# Changes to a minibinder against a HEPN domain-containing protein

A phenylalanine on a helix of the target, a HEPN domain-containing protein, marked the site, with an arginine earlier on the same helix and a tyrosine-bearing loop just beyond it. The starting binder was a helical protein of 87 residues.

Target sequence: MTELRREIKNWWEQGKNDLKKAKVLFNTQNFDGTAFYCQQAVEKSLKALILFKSKEKKIEGHSLVYLGKQAKMPDNFFPSLRKLSPQYFISRYPDVTEEIPYELYDDIVAKEFLDTAEKVILRIKKQLE

Starting binder: NALREVFLLMRPLPDDVYDRLYNAIAYFIESRNGVEGLELPPDVPPDFDPEDLNSLLSVLEEIYKNGKISKDAYERIAAALRKAFGQ

Predicted complex (target, then binder):
Amino acid sequence: MTELRREIKNWWEQGKNDLKKAKVLFNTQNFDGTAFYCQQAVEKSLKALILFKSKEKKIEGHSLVYLGKQAKMPDNFFPSLRKLSPQYFISRYPDVTEEIPYELYDDIVAKEFLDTAEKVILRIKKQLE
Amino acid sequence: NALREVFLLMRPLPDDVYDRLYNAIAYFIESRNGVEGLELPPDVPPDFDPEDLNSLLSVLEEIYKNGKISKDAYERIAAALRKAFGQ
């Protein structure tokens, strides 16, 4: 297995592991953690796809819209990427006024993030064969 | 939560505008929270000061003045940014 093929596999496996974490957190009613790991699962899966399509491209950042463009994701997935992308920050950083992140999330919102992440990752998987 | 509101208000924006604001906001948040090794995004001004909310508001204002977002979107996003990061 080449060094590049190993790096692609490592990103993909890390993304799958983050999706498993999101599901565990959902089942234990940790909905802010669910949202965070849904974003991370998609981020790492996109990084794998970018390397798969462009062997020399650096992969950086947390913007799923940016990474989605680099991975050449179909246009119809960008509403999903826009939904997930901010969860990296919203789930971790309270604003200056009062609300703590875990009070922003419930099971309905978290389930939507899981379903969205699974749909995006399924599409990425098809492109990785 | 005002940060959540910022991103909700951004959802209908064109992809290039969304990405530009997202990158500026991400850089602003991560710099203020001590994240190391950050590179200045290419579409953020080189004199951008992550300690100064006016730097972030100036990015938004330029987008508005170039006709990329409506006055209503500009005003609502600016208000939400001040709420999230202001005094």
């Amino acid at each position: 297995m080449t060094e590049l093929r190993r790096e692609i596999k490592n990103w993909w496996e890390q993304g799958k592991n983050d999706l498993k974490k999101a599901k565990v957190l959902f089942n234990t009613q940790n909905f802010d953690g669910t949202a965070f790991y849904c974003q991370q699962a998609v981020e790492k899966s996109l990084k794998a796809l970018i390397l798969f399509k462009s062997k020399e491209k650096k992969i950086e950042g947390h913007s799923l819209v940016y990474l989605g463009k680099q991975a050449k994701m179909p246009d119809n997935f960008f509403p999903s990427l826009r939904k997930l992308s901010p969860q990296y920050f919203i789930s971790r950083y309270p604003d200056v006024t009062e609300e703590i992140p875990y009070e922003l999330y419930d099971d309905i919102v978290a389930k939507e993030f899981l379903d969205t992440a699974e749909k995006v990752i399924l599409r990425i998987k098809k492109q990785l064969e | 939560n005002a940060l959540r509101e910022v991103f909700l208000l951004m959802r209908p924006l064109p992809d290039d505008v969304y990405d530009r604001l997202y990158n500026a906001i991400a850089y602003f948040i991560e710099s203020r929270n001590g994240v190391e090794g950050l590179e200045l995004p290419p579409d953020v001004p080189p004199d951008f000061d992550p300690e100064d909310l006016n730097s972030l508001l100036s990015v938004l204002e330029e987008i508005y003045k170039n006709g990329k977002i409506s006055k209503d979107a500009y005003e609502r996003i600016a208000a939400a940014l001040r709420k999230a990061f202001g005094q």

Nothing was measured in a laboratory: every structure and outcome here was computed. Each variant was made from, and compared with, the best design so far, called the template.

1. A84F, in the binder's fourth helix, strengthened predicted binding and became the template. The alanine had shared a backbone hydrogen bond with target Val96, whereas the phenylalanine lay against target Tyr93, a plausible partner for an aromatic ring. The binder also shifted, its Asp19 gaining a salt bridge to target Arg82 and its Leu3 leaving target Ile90, so the effect need not have been purely local.

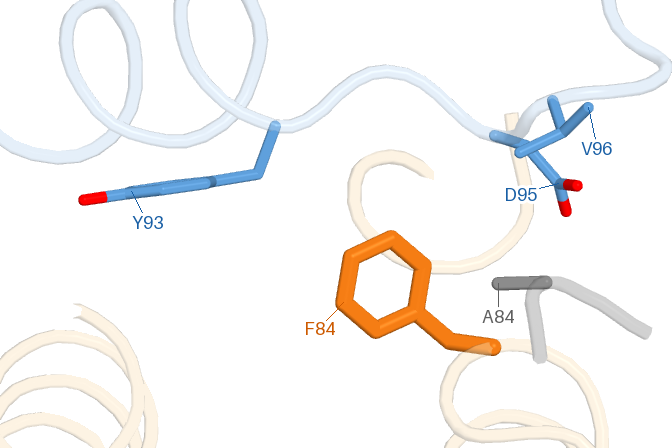
A84F near target Tyr93, Asp95 and Val96, with the old side chain in gray, the new one in orange and target residues in blue. Only one of the repeated predictions is pictured each time, with dashes for its possible hydrogen bonds; only those that persist from model to model count as bonds in the text.

2. With F7M, in the first helix, predicted affinity fell sharply, and the template stood. Binder Phe7 had rested on target Pro86 and Ile90, and with methionine the binder could not be placed reliably. A flexible chain was probably a poor substitute for a flat ring on this nonpolar patch.

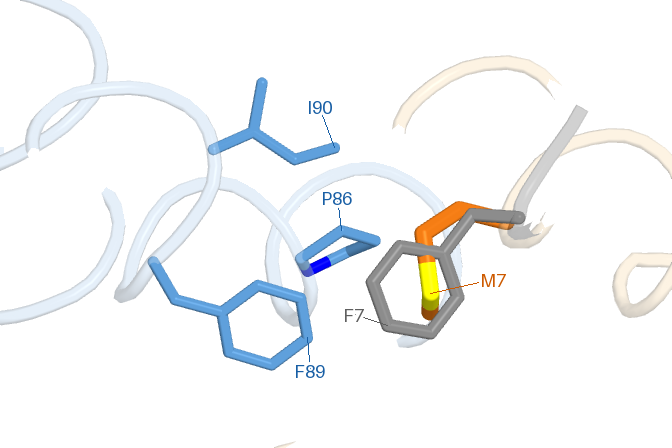
F7M beside target Pro86, Phe89 and Ile90.

3. F84V came out behind in the prediction and was dropped. Where the ring had leaned on target Tyr93, valine only grazed that residue and Val96, and the binder moved, breaking the salt bridge from its Asp19 to target Arg82. Valine, like alanine, seemed too short to engage this target loop well.

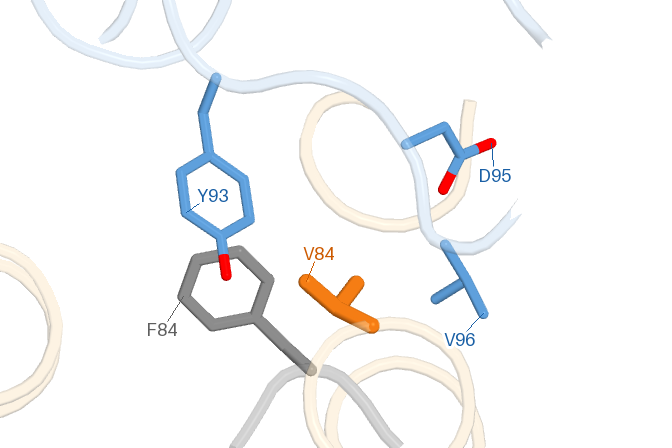
F84V with target Tyr93, Asp95 and Val96.

4. A26G, in the second helix, increased predicted affinity and was kept. The alanine's methyl had pressed on target Phe89, which glycine hardly reached, and removing it may have let the binder settle differently. Binder Leu3 returned to target Ile90, while binder Asp19 lost its salt bridge to target Arg82, suggesting that this bridge was dispensable.

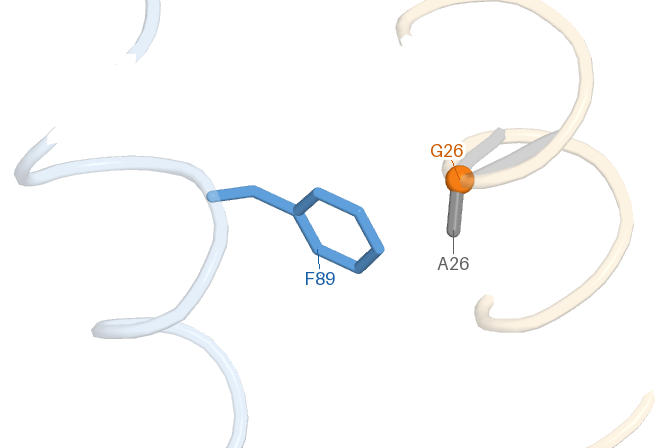
A26G at target Phe89, with the old binder laid onto the new pose.

5. Y22A/F85M made predicted binding much weaker, and neither change was retained. Binder Tyr22 had nestled among target His62, Ser63, Ser85 and Phe89, hydrogen bonding to Ser85 and the His62 backbone, while binder Phe85 had merely brushed target Val96. No dependable pose emerged. Loss of the tyrosine was the likelier cause, though the pairing left that unproven.

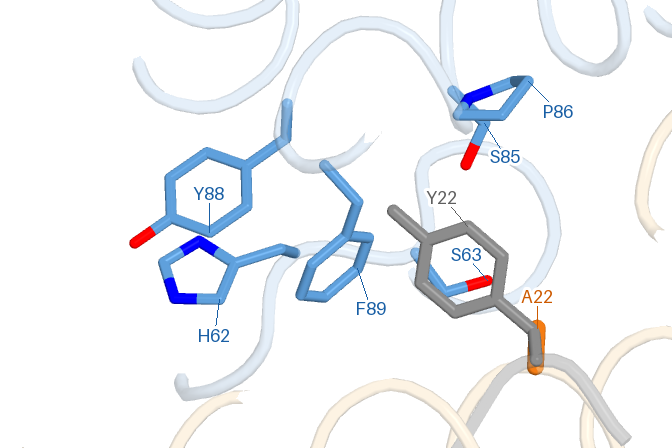
Y22A among target His62, Ser63, Ser85 and Phe89.

6. N1S came out ahead in the prediction and entered the template. At the binder's amino terminus, asparagine had touched target Leu104 and made a backbone hydrogen bond to target Glu99. Serine kept only the Leu104 contact, so the contacts did not explain the gain.

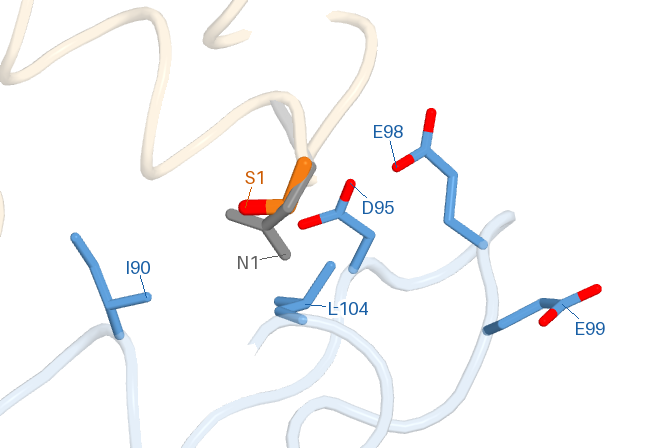
N1S near target Asp95, Glu99 and Leu104.

7. Predicted affinity rose with R11N/Y18W, and both changes went forward. Binder position 11 bonded to target Arg82 through its backbone with either side chain. In the second helix, tryptophan kept the tyrosine's contacts with target Val65 and Arg82 and extended to Ser85. Its broader ring may have covered that surface better, but neither change was tested alone.

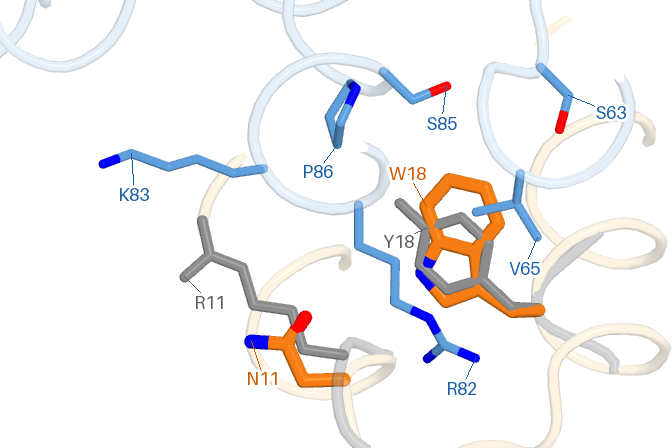
Y18W and R11N with target Val65, Arg82, Ser85 and Pro86.

8. N54D left predicted binding essentially unchanged, so the template kept its asparagine. Neither residue at this third-helix position made lasting contact with the target, which was probably why the added charge mattered little.

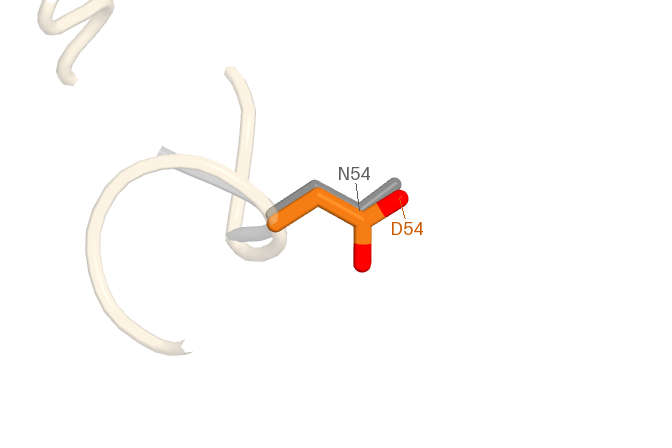
N54D, with no target residue close enough to be drawn.

9. M10W fell far behind in the prediction and was discarded. At this first-helix position, methionine and tryptophan alike only skimmed target Arg82, leaving the loss unexplained by contacts. The bulky indole may have disturbed the binder's own packing.

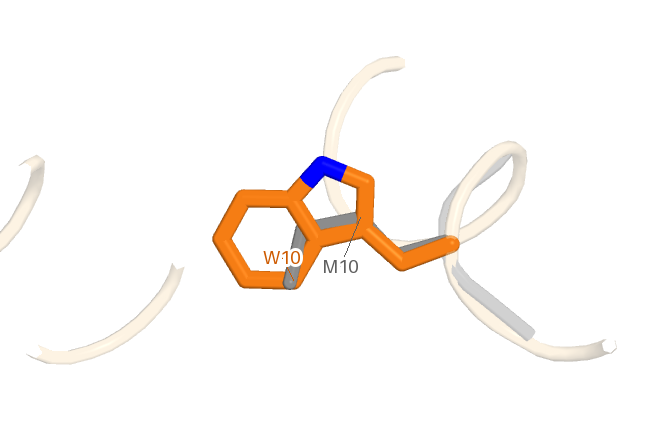
M10W, shown without target residues because none lay near enough.

10. R4I/E30Y greatly decreased predicted affinity, and the template stayed. Isoleucine replaced binder Arg4's hydrogen bond to the target Leu104 backbone with a contact on target Ile90. Tyrosine lay against target Tyr88 and Phe89 but gave up binder Glu30's salt bridge to target Arg92 and hydrogen bond to target Tyr93. Either exchange of polar bonding for packing could have been responsible.

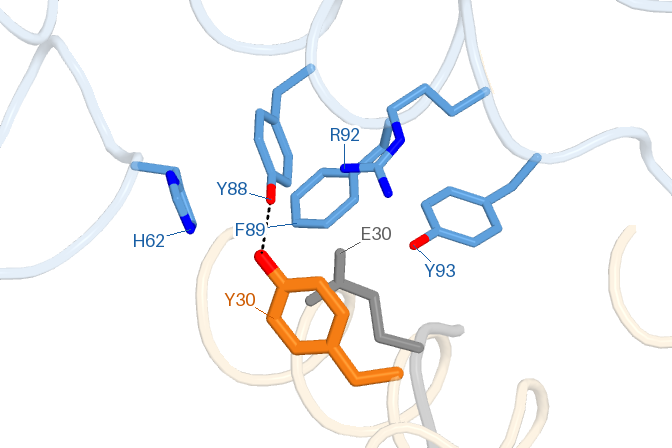
E30Y facing target Tyr88, Phe89, Arg92 and Tyr93.

11. For L13A/Y22F, predicted binding was weaker, and the pair was set aside. Alanine, in the loop after the binder's first helix, preserved the backbone hydrogen bond to target Arg82. Phenylalanine kept the tyrosine's packing but, lacking the hydroxyl, lost the hydrogen bonds to target His62 and Ser85. That suggested a role for the hydroxyl, although the shortened loop residue could also have contributed.

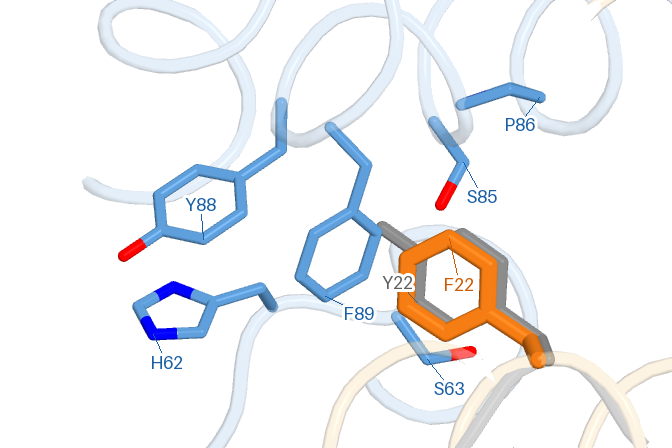
Y22F amid target His62, Ser63, Ser85 and Phe89.

12. L13M/F84H gave stronger predicted binding and became the template. Methionine maintained the backbone bond to target Arg82. Binder Phe84 had by then come to lie on target Pro94 and Asp95, with a backbone hydrogen bond to Val96. Histidine kept that bond and added one to Asp95. A polar ring plausibly suited this acidic neighbor, but its share could not be separated from methionine's.

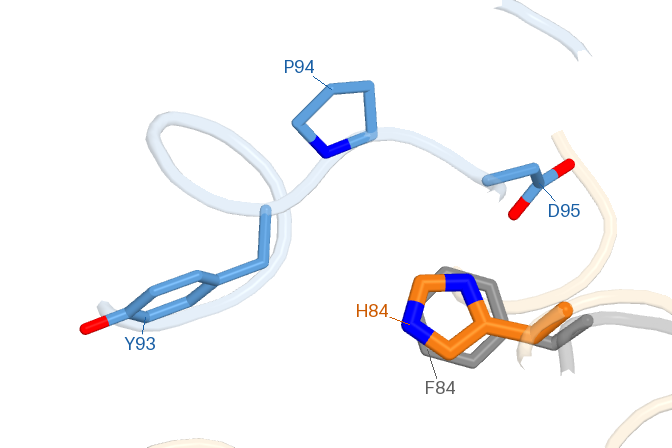
F84H beside target Tyr93, Pro94 and Asp95.

13. D15P, early in the second helix, caused a large drop in predicted affinity and was rejected. The aspartate had formed salt bridges with target Lys69 and Arg82, and with proline the binder found no convincing placement. Proline removed the charge matching this basic patch and may also have strained the backbone.

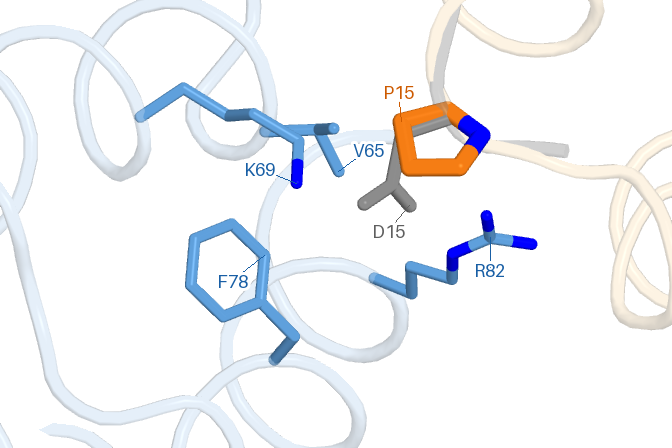
D15P laid onto the earlier design's pose, with target Val65, Lys69, Phe78 and Arg82.

14. F7W/N33F was predicted to bind far more weakly and went no further. Tryptophan still sat on target Pro86 and Ile90, and phenylalanine extended the asparagine's contact with target Tyr93 to Pro94. However, binder Leu3 left target Phe89 and Ile90, and binder Ala2 lost its backbone bond to target Asp95. Extra bulk at either position may have pried the first helix away.

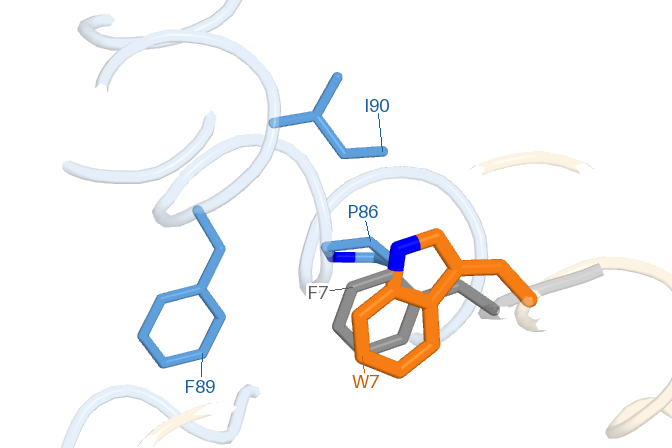
F7W against target Pro86, Phe89 and Ile90.

15. With E30L, predicted binding weakened greatly, so glutamate remained. Leucine kept the contact with target Phe89 and added Tyr93, but could not form the salt bridge to target Arg92. The earlier variant with tyrosine here had lost the same bridge, which pointed to charge mattering more than nonpolar surface.

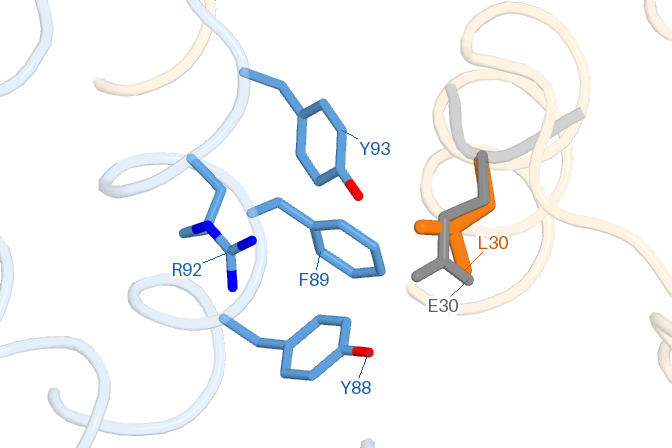
E30L near target Tyr88, Phe89, Arg92 and Tyr93.

16. L3Y trailed the template by a wide margin in the prediction and was not adopted. Leucine had covered target Phe89 and Ile90, whereas tyrosine lay along the target loop from Tyr93 to Asp95, hydrogen bonding to the Pro94 backbone. Binder His84 meanwhile lost its hold on target Asp95. The larger ring apparently abandoned one useful patch and intruded on another.

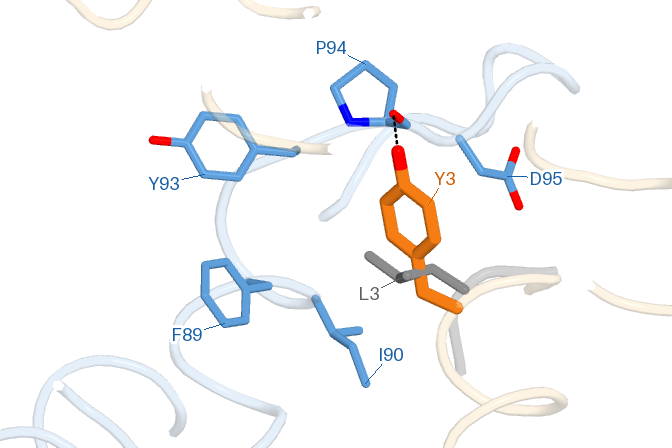
L3Y with target Phe89, Ile90, Tyr93, Pro94 and Asp95.

17. D19N came out about level in the prediction, and the template was unchanged. Asparagine retained the aspartate's hydrogen bond to target Ser63, and added packing on target Val65 and Tyr66 and a bond to the latter's backbone. The charge seemed unnecessary here, and the extra contacts brought no evident benefit.

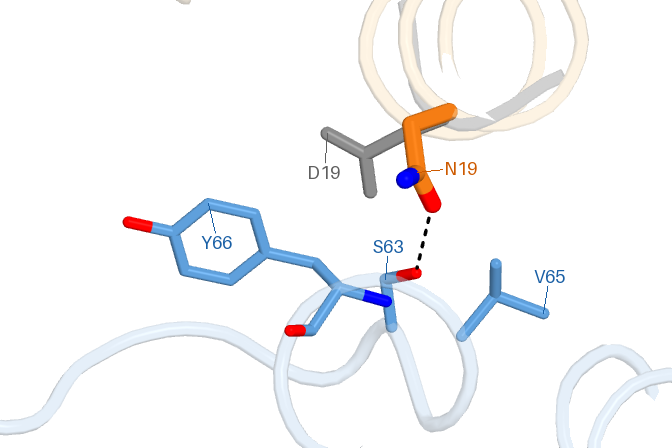
D19N beside target Ser63, Val65 and Tyr66.

18. R4V/P12T decreased predicted affinity and was not kept. Valine still touched target Ile90 but lost the arginine's packing and hydrogen bond at target Leu104, while binder Ala2 and Leu3 lost their backbone bonds to target Asp95. Binder position 12 had no consistent target contact either way. The arginine looked the likelier loss, though removing proline could have loosened the binder's loop.

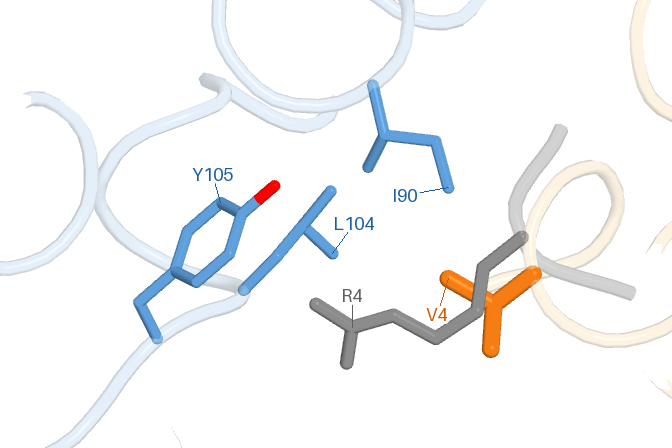
R4V near target Ile90, Leu104 and Tyr105.

The best design overall was variant 12, which carried N1S/R11N/L13M/Y18W/A26G/A84H relative to the start. Its predicted binding was far stronger than the starting binder's, and its interface was modelled with confidence.

Final binder: SALREVFLLMNPMPDDVWDRLYNAIGYFIESRNGVEGLELPPDVPPDFDPEDLNSLLSVLEEIYKNGKISKDAYERIAAALRKHFGQ

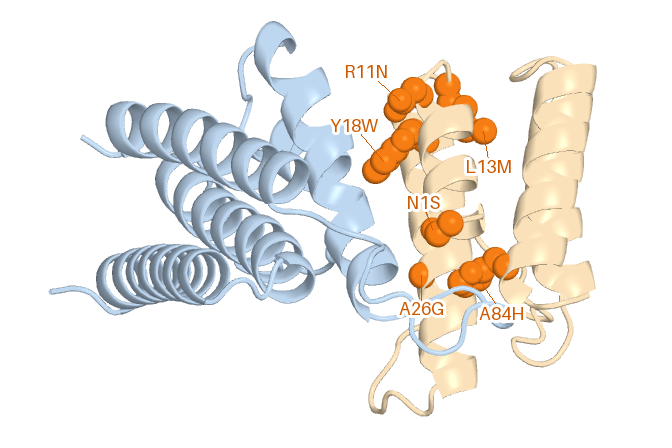
The whole final complex, with the target in pale blue, the binder in pale orange and side chains that differ from the start as orange spheres.

The predictions favored a closely fitted nonpolar center over target Pro86, Phe89 and Ile90: leucine at binder position 3, phenylalanine at 7 and a space-saving glycine at 26. Beside it, they favored binder Tyr22, with its hydrogen bonds to target His62 and Ser85. Acidic side chains were preferred at binder position 15, facing target Lys69 and Arg82, and at 30, facing target Arg92. The best design also had tryptophan at 18 across target Val65 and Arg82, arginine at 4 reaching target Leu104, and a ring at 84, finally histidine, against the target's Tyr93 to Val96 loop. Support for binder Arg4, Trp18, Tyr22 and His84 came only from paired changes.

The predictions argued against giving up the charge at binder position 15 or 30, shrinking 22 or 84, putting methionine at 7, or placing a bulky aromatic residue at 3 or 10, or at 7 and 33 together. Added contacts alone did not ensure stronger predicted binding, least of all when they displaced a salt bridge or the packing of the first helix.